Q: The target is a polymerase beta nucleotidyltransferase domain-containing protein from Pseudomonadota, possibly just one domain of it. Its sequence is: MNIEDMKNAVAKWAVTEPIIRKAYVFGSRVRGTHKPNSDLDVAVEIYTLLGDENPLTTWICEAQRLKASIAGIVPMIIDLYWYGGAIETPCVHAGLQDGNIMVFDAEAALPT

The starting design, a 64-residue minibinder, is: QRVYRFRFRDGDNRVYDLEVDKDRRTVSFFVNGRLKAFVSVDEGAFRTEADLERLFRSLAARFR

Structure prediction before any mutation:
């Protein structure tokens, strides 16, 4: 599966999940340093569900369901991460800074 | 302190537990001893014990 196919598969998954605000692929497959059996690293920014105090609460409660749903759509092993910015998620932030491709933005082309 | 544990019993006698392990970077949340959520988190997700207590109350409210 080449990088364009991976991007399209993750975007197709993200469209099915209303809580996803943005999705990125990153890590060794984006940098070109991967092995043939490397996982695909995926980071997501999420909305806070109604009644949750913050996106971290939403992530903790929804992460297992999201991991199951992406595994049902994307035909490779996914390492799925919540991205909450440089302060809350500094390790994911550093990974994104090393090389990422944004594959989904729920707010792209919104009416002005 | 690298492991934080919180426990709370509500008016319906449900027992909530939260364990946050900063070395393993994991969150475990229990209701009446049954695991309801288990995730890895980034090291910056919890800055203070007050943040962790607020998270605990938020999770308990979600599972009431």
């Amino acid at each position: 599966m080449n990088i364009e196919d991976m991007k399209n598969a993750v975007a197709k998954w993200a469209v099915t999940e209303p809580i996803i605000r943005k999705a990125y692929v990153f890590g060794s497959r984006v940098r070109g340093t991967h092995k043939p059996n490397s996982d695909l690293d995926v980071a997501v920014e999420i909305y806070t569900l109604l009644g949750d105090e913050n996106p971290l609460t939403t992530w903790i409660c929804e992460a297992q369901r999201l991991k199951a749903s992406i595994a049902g759509i994307v035909p490779m092993i996914i390492d799925l991460y919540w991205y909450g910015g440089a302060i809350e998620t500094p390790c994911v932030h550093a990974g994104l800074q090393d090389g990422n491709i944004m594959v989904f933005d729920a707010e792209a082309a919104l009416p002005t | 302190q690298r492991v934080y544990r919180f426990r709370f019993r509500d008016g319906d006698n449900r027992v909530y537990d939260l364990e946050v392990d900063k070395d393993r970077r994991t969150v475990s949340f229990f209701v009446n001893g049954r695991l309801k959520a288990f995730v890895s988190v980034d090291e910056g997700a919890f800055r203070t014990e007050a943040d962790l207590e607020r998270l605990f109350r938020s999770l308990a409210a979600r599972f009431r």

Where do they meet?

A: The site includes a target helix running through Leu56, Ile60 and Cys61, an acidic loop carrying Asp52 and Glu53, and a stretch from Glu88 to Val92. The binder sets its sheet and helix against target Ile60 and reaches a loop toward target Pro90. All structures and mutation effects here are inferred from computational predictions, not measured.

Q: Does the p.Ser58Asn+p.Leu59Ile variant improve on the starting design?

A: Yes, an improvement is predicted. In the binder's helix, Ser58 hydrogen-bonds to target Thr57, whereas Asn58 bonds to target Glu53 and rests against both. Ile59 keeps leucine's contact with target Ile60 and adds Cys61. Either mutation could be responsible, and both enter the working design.

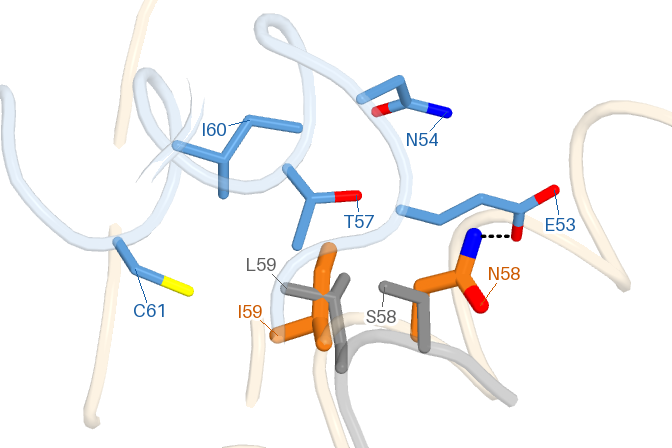
The p.Ser58Asn+p.Leu59Ile side chains, old in gray and new in orange, with target Glu53, Thr57, Ile60 and Cys61 in blue. Throughout, dashed lines are the polar contacts of just the one model drawn; the text counts only contacts that most of the models share.

Q: Is p.Phe30Tyr+p.Lys36Glu+p.Arg57Lys expected to bind less well than the working design?

A: No, comparable binding is predicted. Binder positions 30 and 57 make no lasting target contact before or after, and strand position 36 only grazes target Gln64 with either charge. They seem too peripheral to matter, and the working design stands.

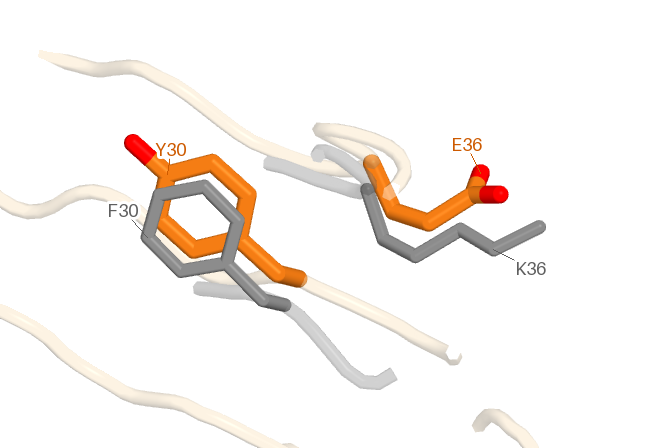
The p.Phe30Tyr+p.Lys36Glu positions, with no target residue near enough to draw.

Q: How's binding affected by p.Ser40Pro+p.Leu55Val?

A: Negatively, by prediction. Leu55 in the binder's helix spans target Leu56, Thr57 and Ile60, but the shorter valine reaches only Leu56. Pro40, in the fourth strand, gains a backbone hydrogen bond to target Trp59 and touches Lys67. The lost packing may outweigh that, though proline could also strain the strand. Neither is kept.

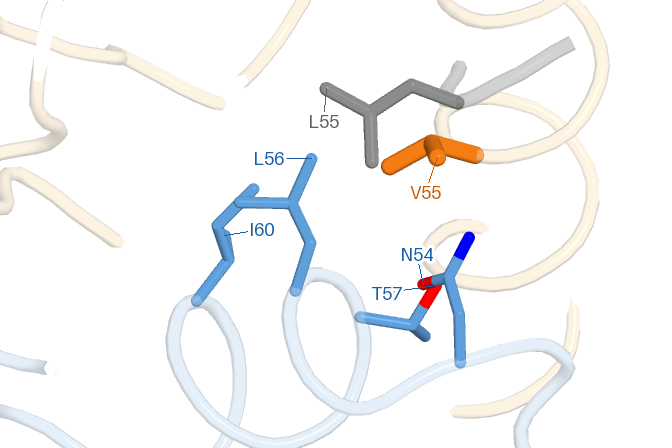
The p.Leu55Val mutation beside target Leu56, Thr57 and Ile60.

Q: How does p.Val39Ala+p.Asp42Tyr alter the interaction?

A: The predicted strength is essentially unaltered, so neither is adopted. The binder's Asp42 hydrogen-bonds to the backbone of target Cys91 and Val92; tyrosine merely brushes Cys91, and the loop's backbone bonds to target Glu88 vanish too. Meanwhile Ala39 trades target Ala63 for Trp59 while keeping Ile60, and binder Ser40 gains a backbone bond to that tryptophan. Gains along the strand may offset losses in the loop.

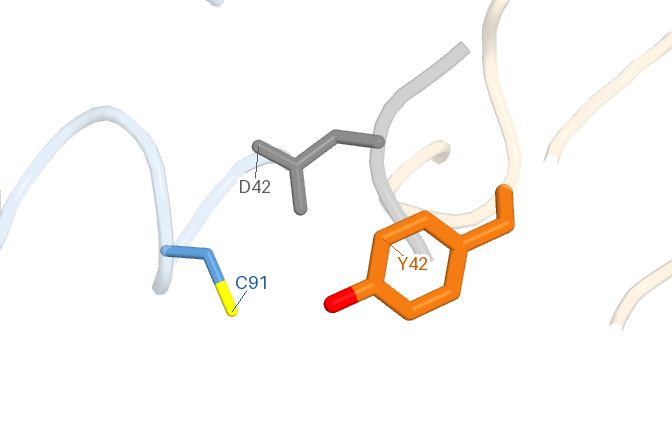
The p.Asp42Tyr mutation near target Cys91, with the old binder laid onto the new pose.

Q: Is p.Arg54His+p.Leu55Lys an improvement?

A: No, a large regression is predicted, and it is discarded. His54 hydrogen-bonds to target Glu53, which arginine lies against. Lys55, like valine earlier, keeps target Leu56 but loses Thr57 and Ile60. A charged side chain plausibly suits this largely nonpolar patch poorly, although histidine may share the blame.

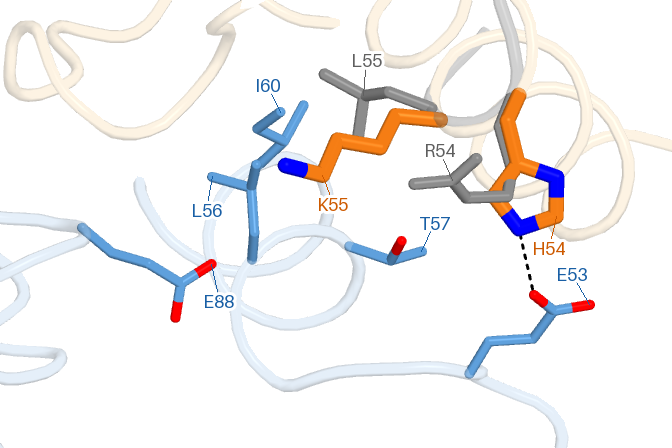
The p.Arg54His+p.Leu55Lys mutations with target Glu53, Leu56, Thr57 and Ile60.

Q: Is p.Asp42Glu+p.Phe46Leu predicted to bind less well than the working design?

A: No, better binding is expected, and both are carried forward. In the binder's loop, Glu42 retains aspartate's packing on target Thr89, Pro90 and Cys91 and its bonds to the Cys91 and Val92 backbone. Leu46 gives up phenylalanine's contact with target Leu56, which binder Val41 now touches, and binder Gly44 loses its bond to target Glu88. These contacts don't clearly explain the gain.

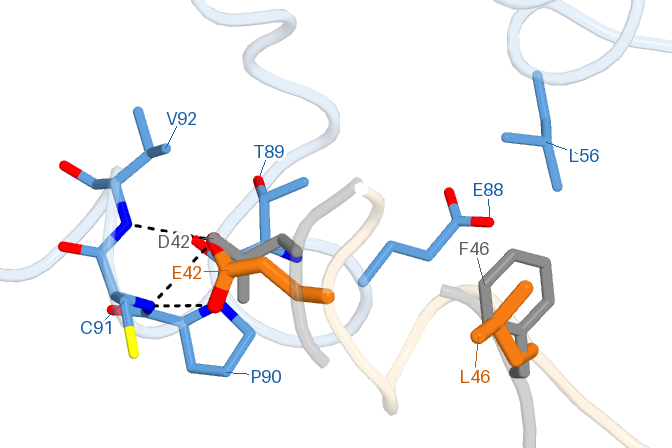
The p.Asp42Glu+p.Phe46Leu mutations with target Leu56 and Glu88 through Val92.

Q: What does p.Glu42Tyr+p.Ile59Ser do to binding?

A: It greatly weakens predicted binding, leaving no reliable pose, and is dropped. Tyrosine removes the carboxylate that meets the target backbone, while serine removes nonpolar bulk from beside target Ile60 and Cys61. Binder Tyr42 is tolerated alongside Ala39, so weakening two regions together may be the problem.

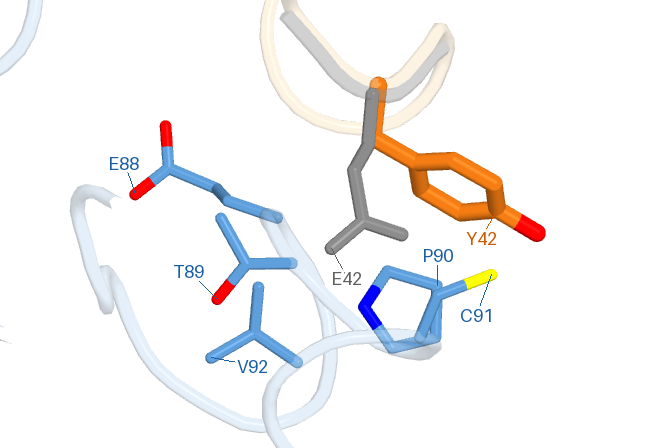
The p.Glu42Tyr mutation laid onto the earlier pose, beside target Glu88 through Val92.

Q: How does p.Ala45Asp+p.Arg47Gln+p.Arg62Asp change the interaction?

A: The modelled interaction is greatly diminished, with no trustworthy placement, so the working design stays. Binder Ala45 and Arg47 engage target Glu88, through a backbone bond and a salt bridge respectively, and helix residue Arg62 forms salt bridges with target Asp52 and Glu62. Removing positive charges and adding acids probably turns attraction into repulsion, though no single mutation can be blamed.

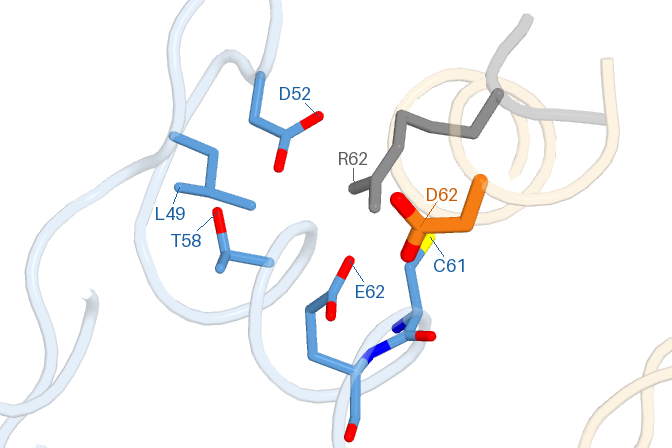
The p.Arg62Asp mutation laid onto the earlier pose, near target Asp52, Cys61 and Glu62.

Q: Does p.Val39Ala+p.Gly44Ala+p.Asn58Leu represent an improvement?

A: Yes, a predicted improvement, and all three join the working design. Ala39 again adds target Trp59 to its Ile60 contact, while binder Phe38 meets target Gln64 and binder Ser40 bonds to target Trp59. The smaller side chain may let the strand settle closer. Ala44 rests on target Glu88 and Pro90, where glycine hardly makes contact. Leu58 exchanges a hydrogen bond to target Glu53 for packing against Asp52 and Glu53. The credit cannot be divided.

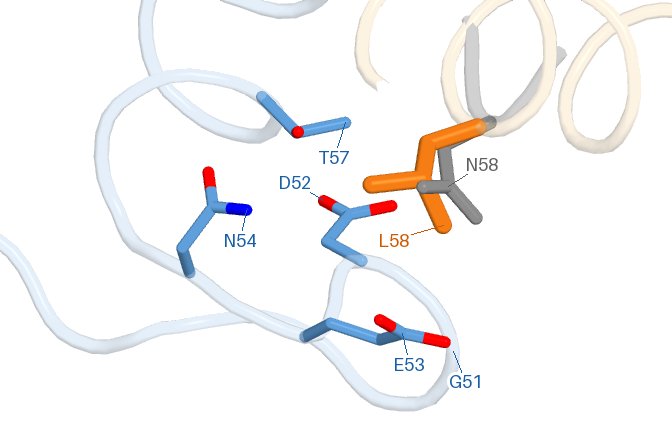
The p.Asn58Leu mutation with target Asp52, Glu53 and Thr57.

Q: Would weaker binding be expected from p.Ala37Tyr+p.Glu42Arg+p.Phe63Met?

A: Yes, far weaker binding is predicted, with no dependable pose, and none is retained. Arginine cannot accept the hydrogen bonds that binder Glu42 takes from the target backbone, and tyrosine may crowd target Ile60 where strand residue Ala37 fits. Binder Phe63 only skims target Cys61, making its replacement a less obvious cause.

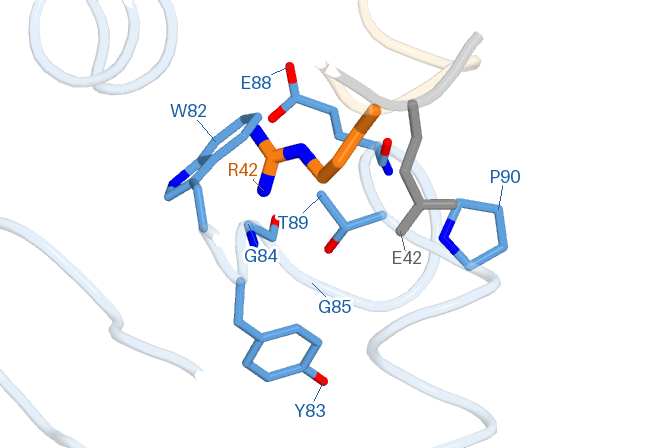
The p.Glu42Arg mutation laid onto the earlier pose, near target Trp82, Glu88, Thr89 and Pro90.

Q: How's binding affected by p.Glu42Ile+p.Ala44Phe?

A: Very negatively, in the prediction, so both are set aside. Ile42 touches target Tyr81, Cys91 and Val92 but loses the hydrogen bonds. Phe44 leaves target Glu88 and Pro90 and just brushes Leu56 and Ile60, while binder Ala45 loses its bond to target Glu88. Binder Glu43 picks up the target Cys91 backbone, suggesting that the loop shifts to supply another acid, without rescuing the fit.

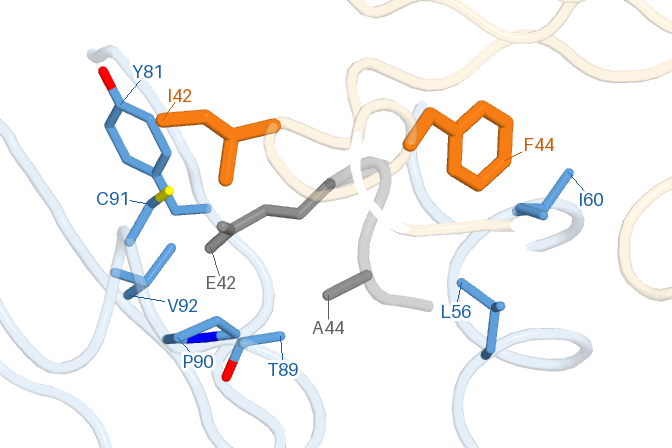
The p.Glu42Ile+p.Ala44Phe mutations with target Leu56, Ile60, Tyr81 and Thr89 through Val92.

Q: State how p.Ala39Thr+p.Ala45Pro+p.Leu58Gln alters the interaction.

A: It is predicted to be diminished, and the variant is not kept. Thr39 touches target Ala63 instead of Trp59, and binder Ala37, Phe38 and Ser40 lose their target contacts. Pro45 has no amide hydrogen to donate, and alanine's backbone bond to target Glu88 disappears. Gln58 gains hydrogen bonds to target Glu53 and Thr57, apparently too little to compensate.

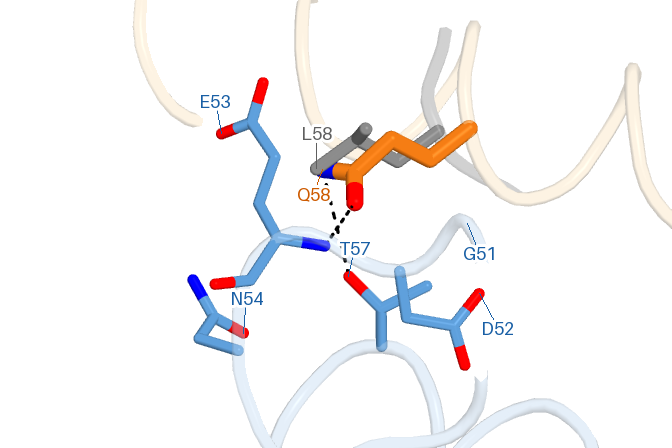
The p.Leu58Gln mutation near target Asp52, Glu53 and Thr57.

Q: Is p.Glu42Val+p.Arg54Lys+p.Ile59Phe an improvement?

A: No, the prediction is a severe regression without a credible pose, and it is discarded. Valine cannot reproduce binder Glu42's hydrogen bonds, and phenylalanine may be too bulky against target Ile60 and Cys61. Lysine preserves the charge with which binder Arg54 pairs with target Glu53, so it seems the mildest change.

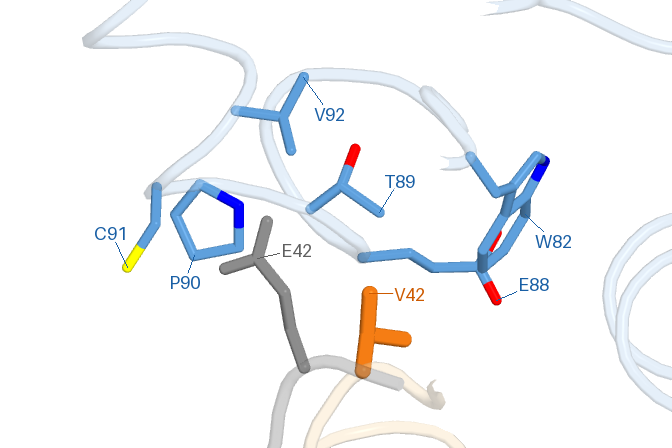
The p.Glu42Val mutation laid onto the earlier pose, beside target Trp82 and Glu88 through Val92.

Q: Would p.Ala39Thr+p.Glu42Asp be expected to bind less well?

A: Yes, weaker binding is predicted, so the working design holds. Asp42 makes the same contacts as glutamate. Thr39 hydrogen-bonds to target Trp59, yet binder Phe38 and Ser40 again lose their hold on target Gln64 and Trp59. The repetition suggests that a branched side chain props the strand away, though the shorter acid may also contribute.

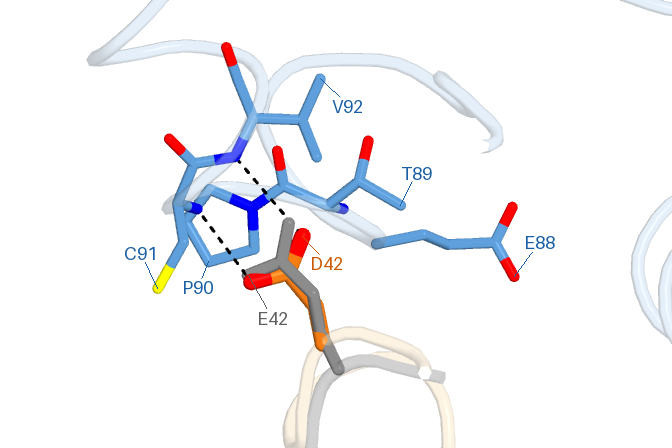
The p.Glu42Asp mutation with target Glu88 through Val92.

Q: How's binding affected by p.Leu58Phe+p.Ile59Thr?

A: It isn't, really, as modelled, and neither is adopted. Phe58 covers target Asp52 and Glu53 as leucine does. Thr59 keeps target Cys61, but both it and binder Val41 lose target Ile60. Threonine's branched shape resembles isoleucine's, which may soften the change.

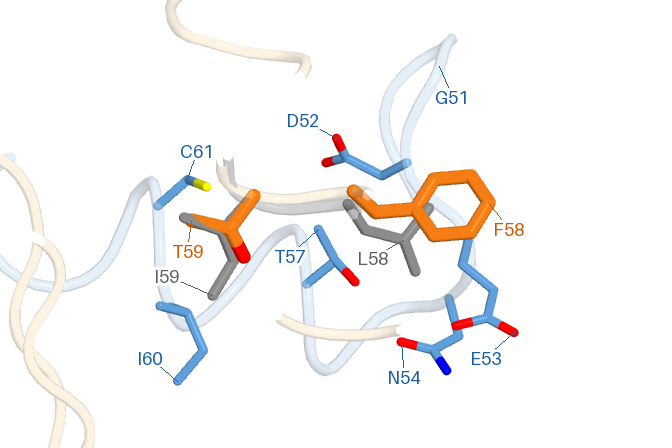
The p.Leu58Phe+p.Ile59Thr mutations with target Asp52, Glu53, Ile60 and Cys61.

Q: How does p.Val41Ile+p.Glu42Ile+p.Ile59Val alter the interaction?

A: The computed interaction is sharply diminished, and none is kept. Ile41 trades target Leu56 for Trp59, and Val59 loses target Cys61. Ile42 again forfeits the bonds to the target backbone, binder Glu43 steps in at target Cys91, and binder Ala44 leaves target Glu88 and Pro90. The recurring loop shift makes Ile42 the likeliest culprit.

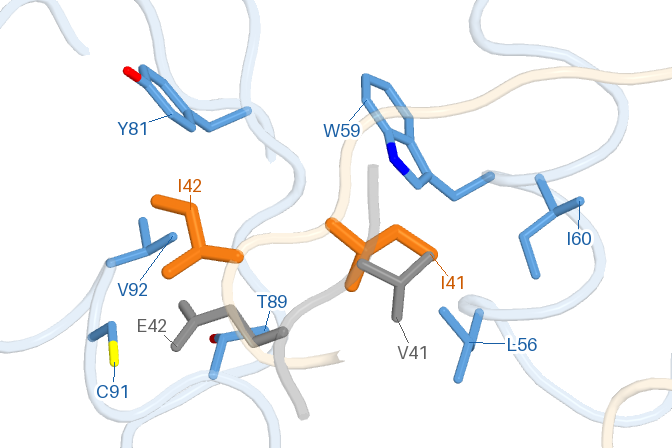
The p.Val41Ile+p.Glu42Ile mutations with target Leu56, Trp59, Ile60, Tyr81 and Cys91.

Q: Does p.Phe38Ile+p.Arg54Tyr+p.Leu58Gln represent an improvement?

A: No, predicted binding is neither better nor worse, so the working design remains. Ile38 keeps phenylalanine's contact with target Gln64. Tyr54 replaces the salt bridge to target Glu53 with a hydrogen bond and packing, and Gln58 touches that glutamate but not target Asp52. These positions appear to accept varied chemistry.

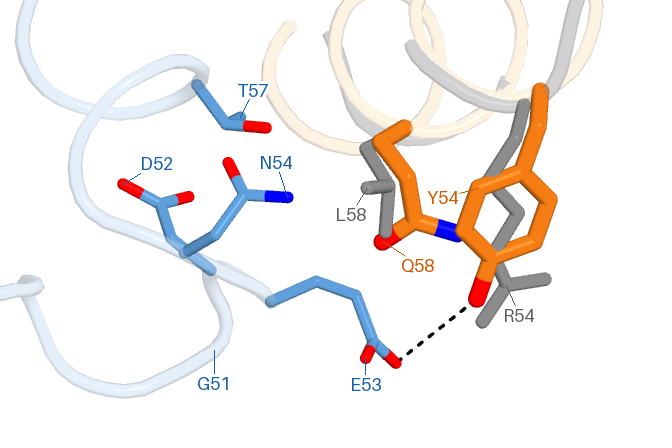
The p.Arg54Tyr+p.Leu58Gln mutations beside target Asp52, Glu53 and Thr57.

Q: Which design comes out best overall?

A: The one carrying p.Val39Ala+p.Asp42Glu+p.Gly44Ala+p.Phe46Leu+p.Ser58Leu+p.Leu59Ile. It is predicted to bind far better than the start, with a confidently modelled interface. Its sequence is: QRVYRFRFRDGDNRVYDLEVDKDRRTVSFFVNGRLKAFASVEEAALRTEADLERLFRLIAARFR

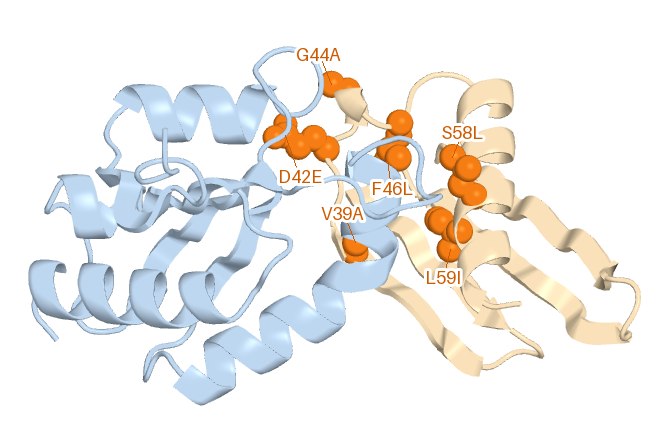
The whole final complex, target in pale blue and binder in pale orange, with side chains that differ from the start as orange spheres.

Q: What does this target want from a binder?

A: The predictions favor nonpolar cover around target Leu56, Trp59, Ile60 and Cys61, supplied by binder Val41, Leu55 and Ile59, with small alanines at 37 and 39 that seem to let the strand lie close. In the loop, they favor an acid at 42, glutamate in the best design, facing the backbone of target Cys91 and Val92, and alanines at 44 and 45 against target Glu88. Binder Arg62 complements target Asp52 and Glu62, while positions 38, 54 and 58 look more forgiving.

They disfavor variants with a shorter or charged residue at 55, threonine at 39, bulk at 37 or 44, proline at 45, or added acids facing the target's own. Losing the acid at 42 is tolerated only where the strand gains contacts at the same time. Since every variant combines mutations, each of these preferences remains an inference.